Researcher: A tyrosine sits at the heart of this site on the archaeal large ribosomal subunit protein eL30, near a loop bearing a phenylalanine between two prolines. The binder is a 64-residue, three-helix minibinder.

The target sequence is: MAYEVREEAVTLENEIKNVLKSGKVVLGTRQTLKLLKLGKLKVVVMAKTAPPDVVSDVNYYAKLSNVPVLVFSGNSYDLGLLCGKPFPVTLLGVIDLGESRLLELVKGEEEGGK

The starting binder is: MPEDMSPEEAAAKLKEIKEENPDAFKRYMRRMDAQSEGFDEEELYRAGLRIMRQVVEEVRAANQ

Predicted structure:
């Protein structure tokens, strides 16, 4: 069925790689929260193992700015590796999506992400 | 030797370690967390390379 192909073709990991190639991002908790507070981000990606205070801040400011938060299933070292870095990355802030379909992964807030 | 490794090459090496020796990767993460508190991005990169080398050498020594 064609609709299942779209779900398999659009994964968080692939769309993170796409935004790293074609868009604009910031890496790390400090820069991501700074830009989130300023309303400069389109999406926040957060490692599953983010500390509770980081989770609280991200959720609070993202709600105020109406910015979706996507949770990456790995730890911060796994997200760092995905970003091509040999160090941990807890938060990834997306300034410009480029050709990435990250917003299609957001459910319940904007169906279709258009 | 280690200072000529690009960030992408270092990340690829860490992926290999994670896949081939999960316990070594756990040691890498634990040491990185313990030794890099408060580091800026450049310091994190250098610490990552240094700790990765330590872990790789320990695995080699243990296999002898």

Modeller: All the structures and outcomes here are computed predictions, and real binding may differ. At the start, the binder's second helix lies against target Tyr77, its first reaches target Asp78, Leu81 and Gly84 through Pro86, and its third meets target Pro86 and Phe87. Each candidate is made from and compared with the reference, the best design so far.

Researcher: What happens with Phe25 to Tyr, Tyr28 to Lys, Met29 to Phe and Met32 to Tyr, all in the binder's second helix?

Modeller: They are predicted to be very damaging. In the reference, Phe25 rests on target Leu81, the other three lie against target Tyr77, and Tyr28 also hydrogen bonds to the backbone of target Pro86. The candidate cannot be placed reliably, and no single mutation can be blamed.

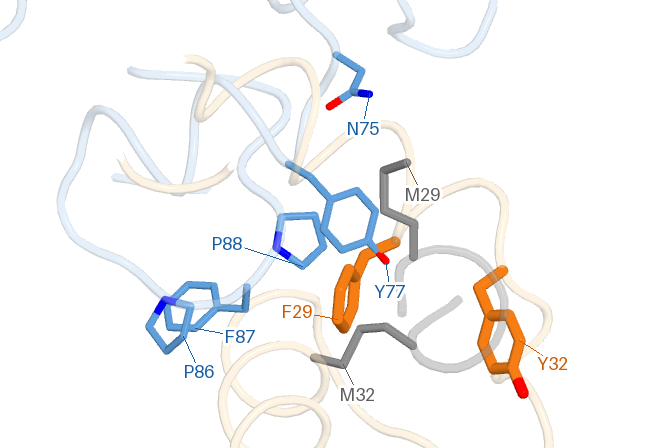
Met32 to Tyr and Met29 to Phe are overlaid on the earlier pose, with old side chains gray, new ones orange, and target residues including Tyr77 and Phe87 blue. The close-ups each come from a single predicted structure, whose polar contacts are dashed; the discussion ignores those that don't recur across predictions.

Researcher: And Ala10 to Gly, in the first helix?

Modeller: That is predicted to be tolerated. Without its methyl group, the residue only grazes target Pro86, while binder Leu49 comes into contact with that proline, perhaps compensating. The reference stays.

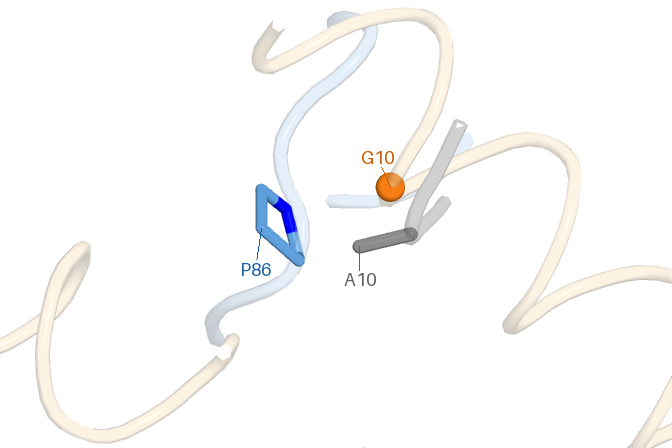
Ala10 to Gly is shown beside target Pro86.

Researcher: What about Met29 to Val with Leu44 to Lys, in the third helix?

Modeller: The pair is expected to hurt. Val29 still touches target Tyr77, but the backbone hydrogen bonds from binder positions 29 and 33 to that tyrosine disappear. Lys44 keeps the leucine's contact with target Phe87, although binder Glu41 loses its own.

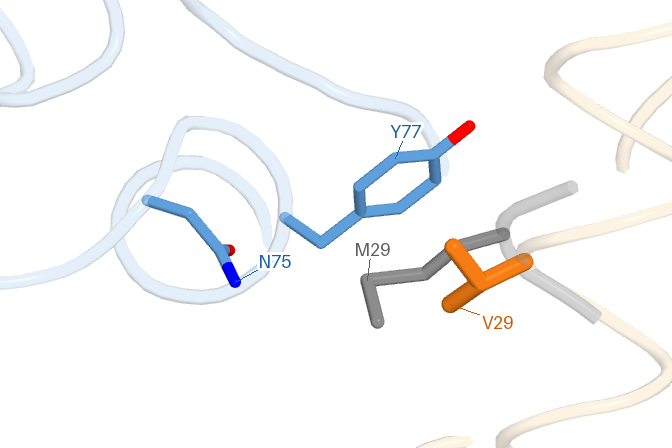
Met29 to Val appears with target Asn75 and Tyr77.

Researcher: How does Glu41 to Met, in the third helix, fare?

Modeller: The prediction is neutral, so the reference stands. Both side chains lie against target Phe87, and making this one hydrophobic brings no evident benefit by itself.

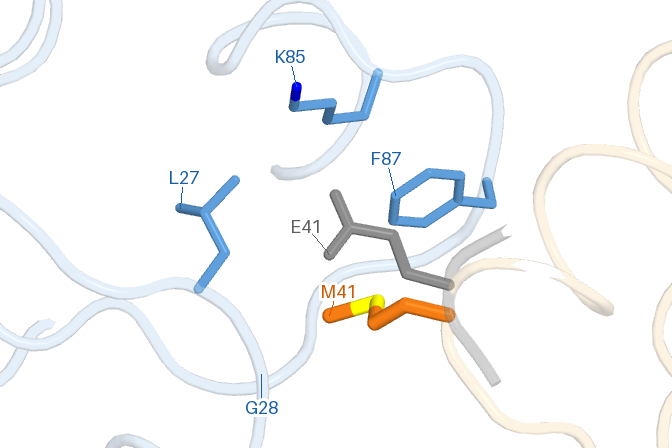
Glu41 to Met is drawn among target Leu27, Gly28, Lys85 and Phe87.

Researcher: And Asn21 to Asp, in a binder loop, with Met32 to Phe?

Modeller: They are predicted to be tolerated, and are not kept. Position 21 has no lasting target contact either way. Phe32 retains the methionine's contacts with target Phe87 and Pro88 but leaves Tyr77. The binder shifts, and its Leu14 trades target Leu81 and Pro86 for Tyr77, which may offset that loss.

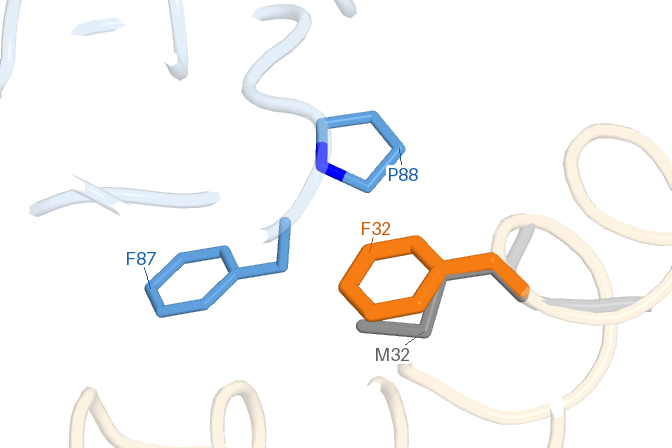
Met32 to Phe is shown by target Phe87 and Pro88, with the old binder overlaid on the new pose.

Researcher: What of Lys15 to Ala and Glu16 to Gln in the first helix, plus Phe25 to Tyr and Glu41 to Met?

Modeller: This is a predicted gain, and it becomes the reference. Where Phe25 leans on target Leu81, Tyr25 uses its added hydroxyl to hydrogen bond with target Asp78. Met41 reaches target Leu27 as well as Phe87. Position 15 still only brushes target Leu81, and position 16 has no steady partner. The hydrogen bond is a plausible contributor, especially as Met41 alone is neutral, but the credit belongs to the set.

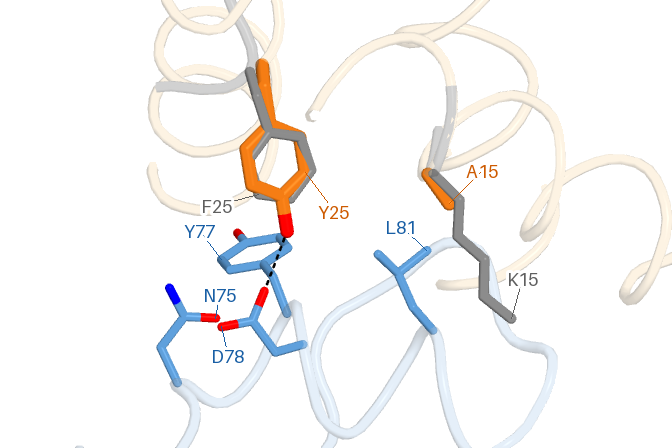
Phe25 to Tyr and Lys15 to Ala appear near target Tyr77, Asp78 and Leu81.

Researcher: What follows from Ala10 to Ile and Met32 to Phe, with Tyr45 to Leu and Gly48 to Tyr in the third helix?

Modeller: A large predicted loss, with no dependable pose. In the reference, Ala10 and Tyr45 touch target Pro86, Gly48 skims it, and Met32 spans target Tyr77 and Phe87. Enlarging two small residues beside that proline may crowd it, though neither mutation is isolated.

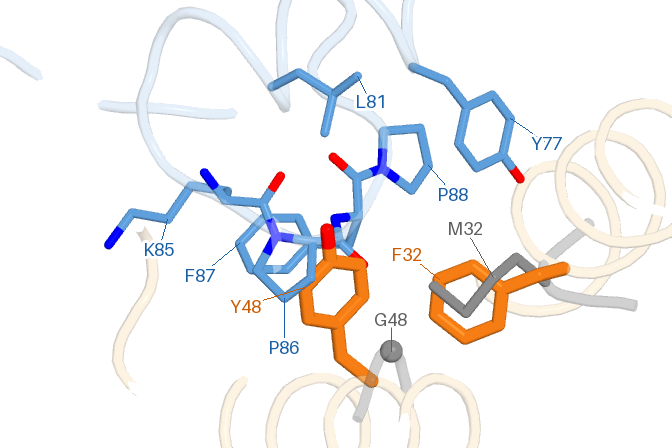
Met32 to Phe and Gly48 to Tyr are overlaid on the earlier pose near target Tyr77, Pro86 and Phe87.

Researcher: And Tyr25 to Phe with Leu44 to Glu?

Modeller: They are expected to hurt badly. Phe25 returns to target Leu81 and gives up the bond to Asp78, while Glu44 hardly reaches target Phe87 and Pro88. Both the missing hydroxyl and a carboxylate poorly suited to an aromatic face could contribute.

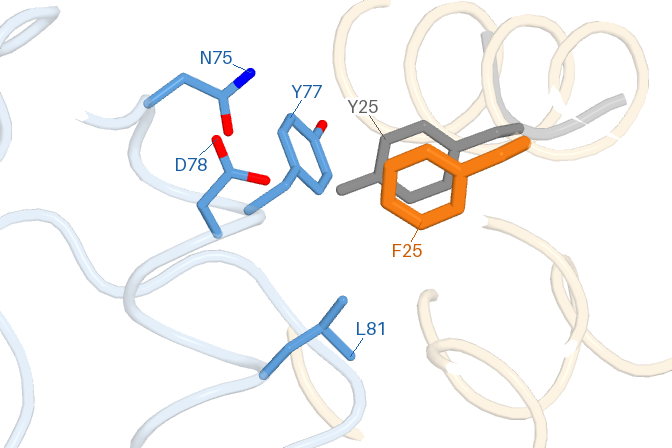
Tyr25 to Phe is shown with target Tyr77, Asp78 and Leu81.

Researcher: What does Leu44 to Lys do alone?

Modeller: It is predicted to be tolerated, leaving the reference unchanged. Lysine lies against target Phe87 as leucine does, probably because its long hydrocarbon stem can serve the same purpose.

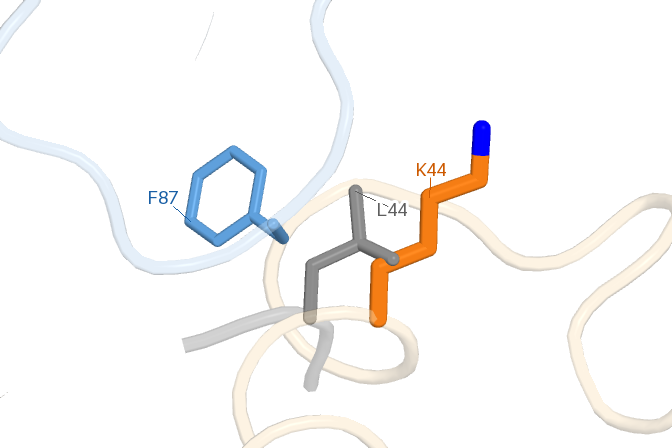
Leu44 to Lys is drawn beside target Phe87.

Researcher: And Ser36 to Gly, in the loop between the second and third helices?

Modeller: That is a predicted loss. Neither residue holds steadily to the target, so the contacts do not explain it. Glycine might loosen the link between the helices.

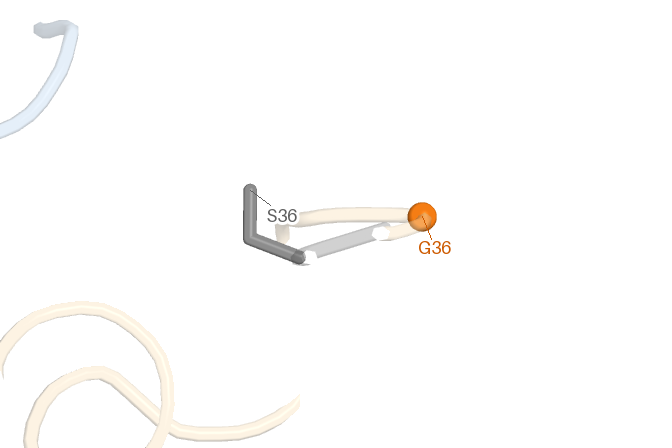
Ser36 to Gly is shown with no target residue near enough to draw.

Researcher: How about Met29 to Val by itself?

Modeller: It is predicted to be very damaging. Valine stays against target Tyr77, but the backbone hydrogen bond from position 29 is gone. A short, branched side chain is less comfortable in a helix and may fit the ring less well than flexible methionine.

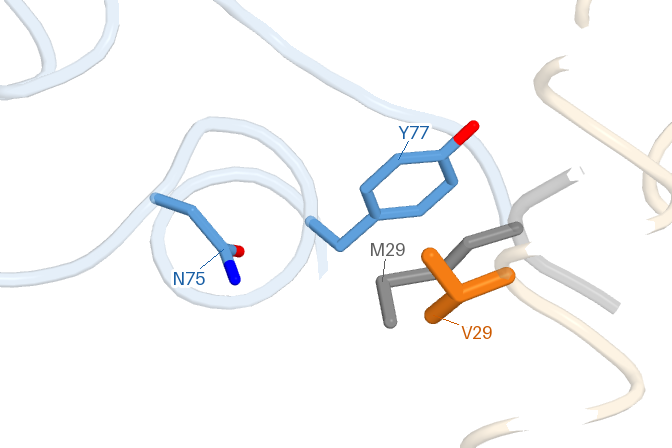
Met29 to Val is shown next to target Asn75 and Tyr77.

Researcher: What about Leu44 to Phe?

Modeller: A large loss is predicted. Leucine sits against target Phe87, whereas the candidate has no trustworthy placement. Aromatic rings often pair well, but this one may be too wide or rigid for the space.

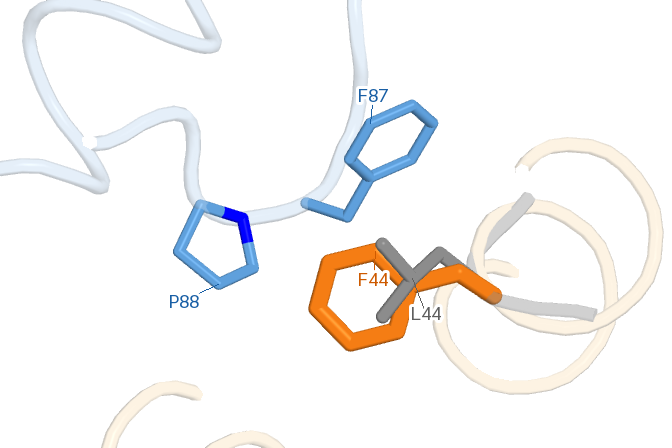
Leu44 to Phe is overlaid on the earlier pose beside target Phe87 and Pro88.

Researcher: And Tyr45 to His?

Modeller: It is expected to help, and joins the reference. Tyrosine touches target Pro86 and Phe87, while histidine keeps only Phe87. Elsewhere, binder Glu8 gains a salt bridge to target Lys85. The smaller ring may let the binder settle so that those charges meet.

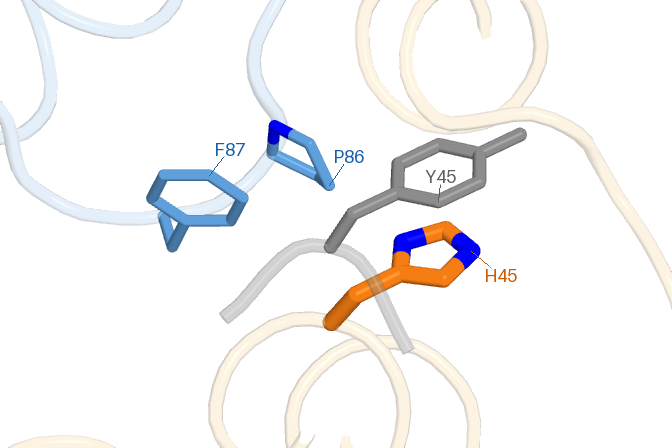
Tyr45 to His appears with target Pro86 and Phe87.

Researcher: What does Met32 to Phe do on its own?

Modeller: It is predicted to be damaging. The ring keeps target Tyr77 and Phe87 and adds Pro88, yet the salt bridge from binder Glu8 to target Lys85 is lost. Extra bulk here may disturb the fit farther away.

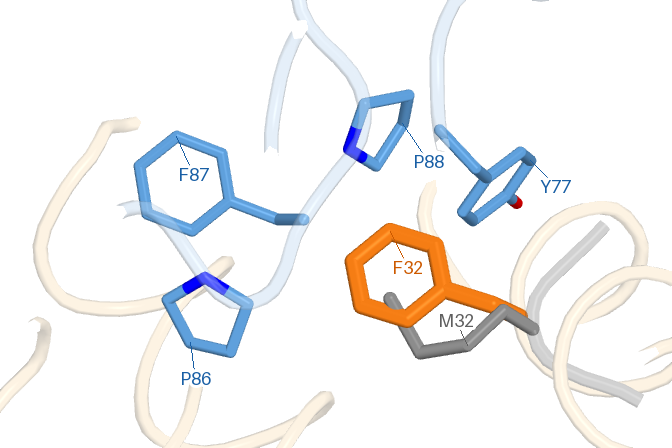
Met32 to Phe is drawn among target Tyr77, Pro86, Phe87 and Pro88.

Researcher: And Asp4 to Asn, near the binder's amino terminus, with Leu44 to Lys?

Modeller: The pair is predicted to be advantageous, and both enter the reference. Position 4 has no stable target contact before or after, and position 44 stays on target Phe87, so the contacts offer no explanation. Lys44 alone is neutral in an earlier reference, so the gain could involve Asn4, the neighbouring His45 or the more positive net charge.

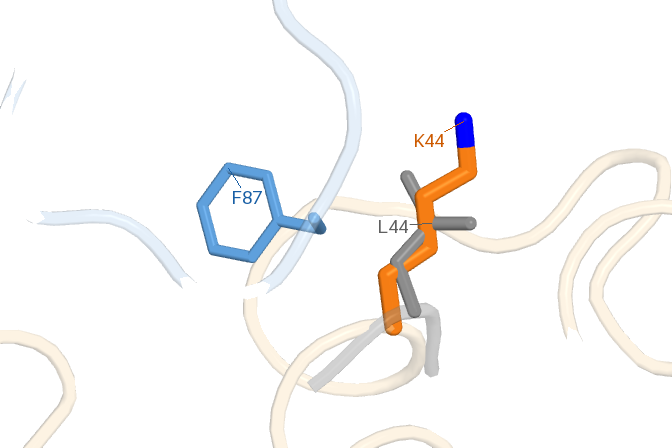
Leu44 to Lys is shown against target Phe87.

Researcher: What about Asn21 to Asp with Met29 to Val?

Modeller: That is expected to hurt greatly. Position 21 still has no steady partner, and Val29 keeps both the packing and the backbone hydrogen bond with target Tyr77. Losing that bond therefore cannot explain every setback with valine. Its shape or weak helix preference is a more consistent guess.

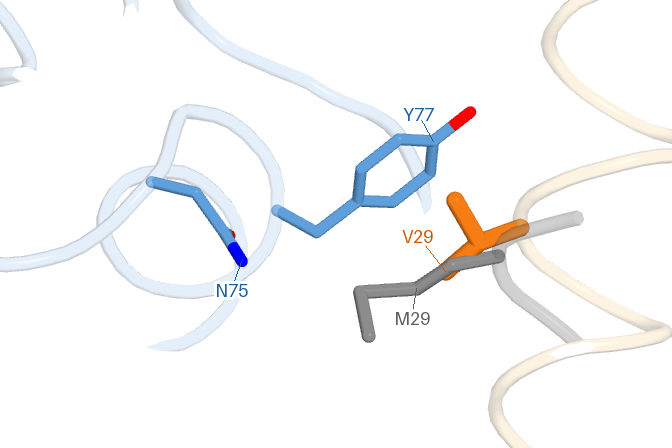
Met29 to Val is drawn near target Asn75 and Tyr77.

Researcher: And Pro7 to Ser in the first helix, with Tyr25 to Val, Asp33 to Ser and Lys44 to Ala?

Modeller: Together they give a large predicted loss, and no reliable pose. In the reference, Pro7 only skims the target loop, but Tyr25 engages target Asp78 and Leu81, Asp33 hydrogen bonds to target Tyr77, and Lys44 covers target Phe87. Shortening those three probably removes several supports at once.

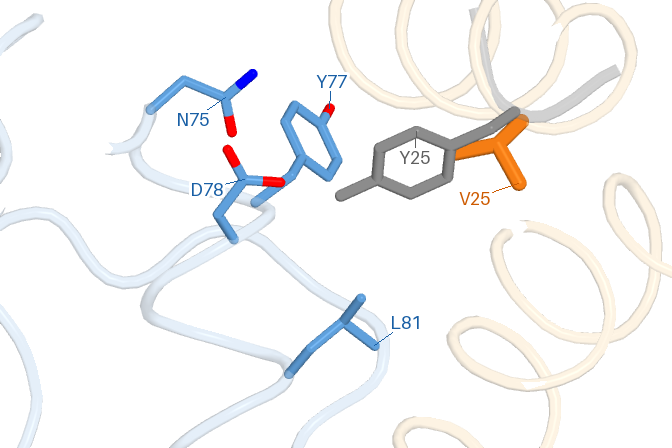
Tyr25 to Val is overlaid on the earlier pose near target Tyr77, Asp78 and Leu81.

Researcher: Which design comes out best overall?

Modeller: The one carrying Asp4 to Asn, Lys15 to Ala, Glu16 to Gln, Phe25 to Tyr, Glu41 to Met, Leu44 to Lys and Tyr45 to His. It is a large predicted gain over the start, with a confidently modelled interface.

Its sequence is: MPENMSPEEAAAKLAQIKEENPDAYKRYMRRMDAQSEGFDMEEKHRAGLRIMRQVVEEVRAANQ

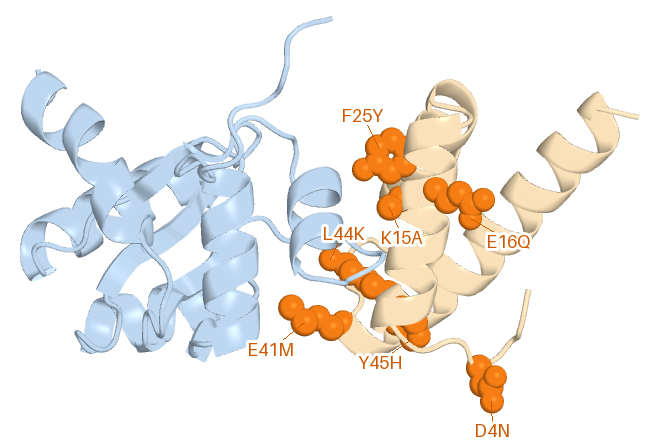
The whole final complex shows the target in pale blue and the binder in pale orange, with side chains that differ from the start as orange spheres.

Researcher: So what does this target want from a binder?

Modeller: The predictions favor surrounding target Tyr77 with binder Tyr28, flexible methionines at 29 and 32, and a hydrogen-bonding Asp33. Target Asp78 takes polar partners in binder Lys18 and Tyr25, and target Lys85 pairs with binder Glu8. The binder's small Ala10 and Ala11 fit against the target loop, while its Leu14 covers target Leu81 and Pro86. Around target Phe87, the favored binder has methionine at 41, lysine or leucine at 44, and histidine rather than tyrosine at 45.

The predictions argue against valine at 29, glycine at 36, phenylalanine at 44 and, at least alongside His45, phenylalanine at 32. Glutamate at 44, bulk at 10 and 48, and short side chains at 25, 33 and 44 also look risky, though that evidence comes only from combined mutations.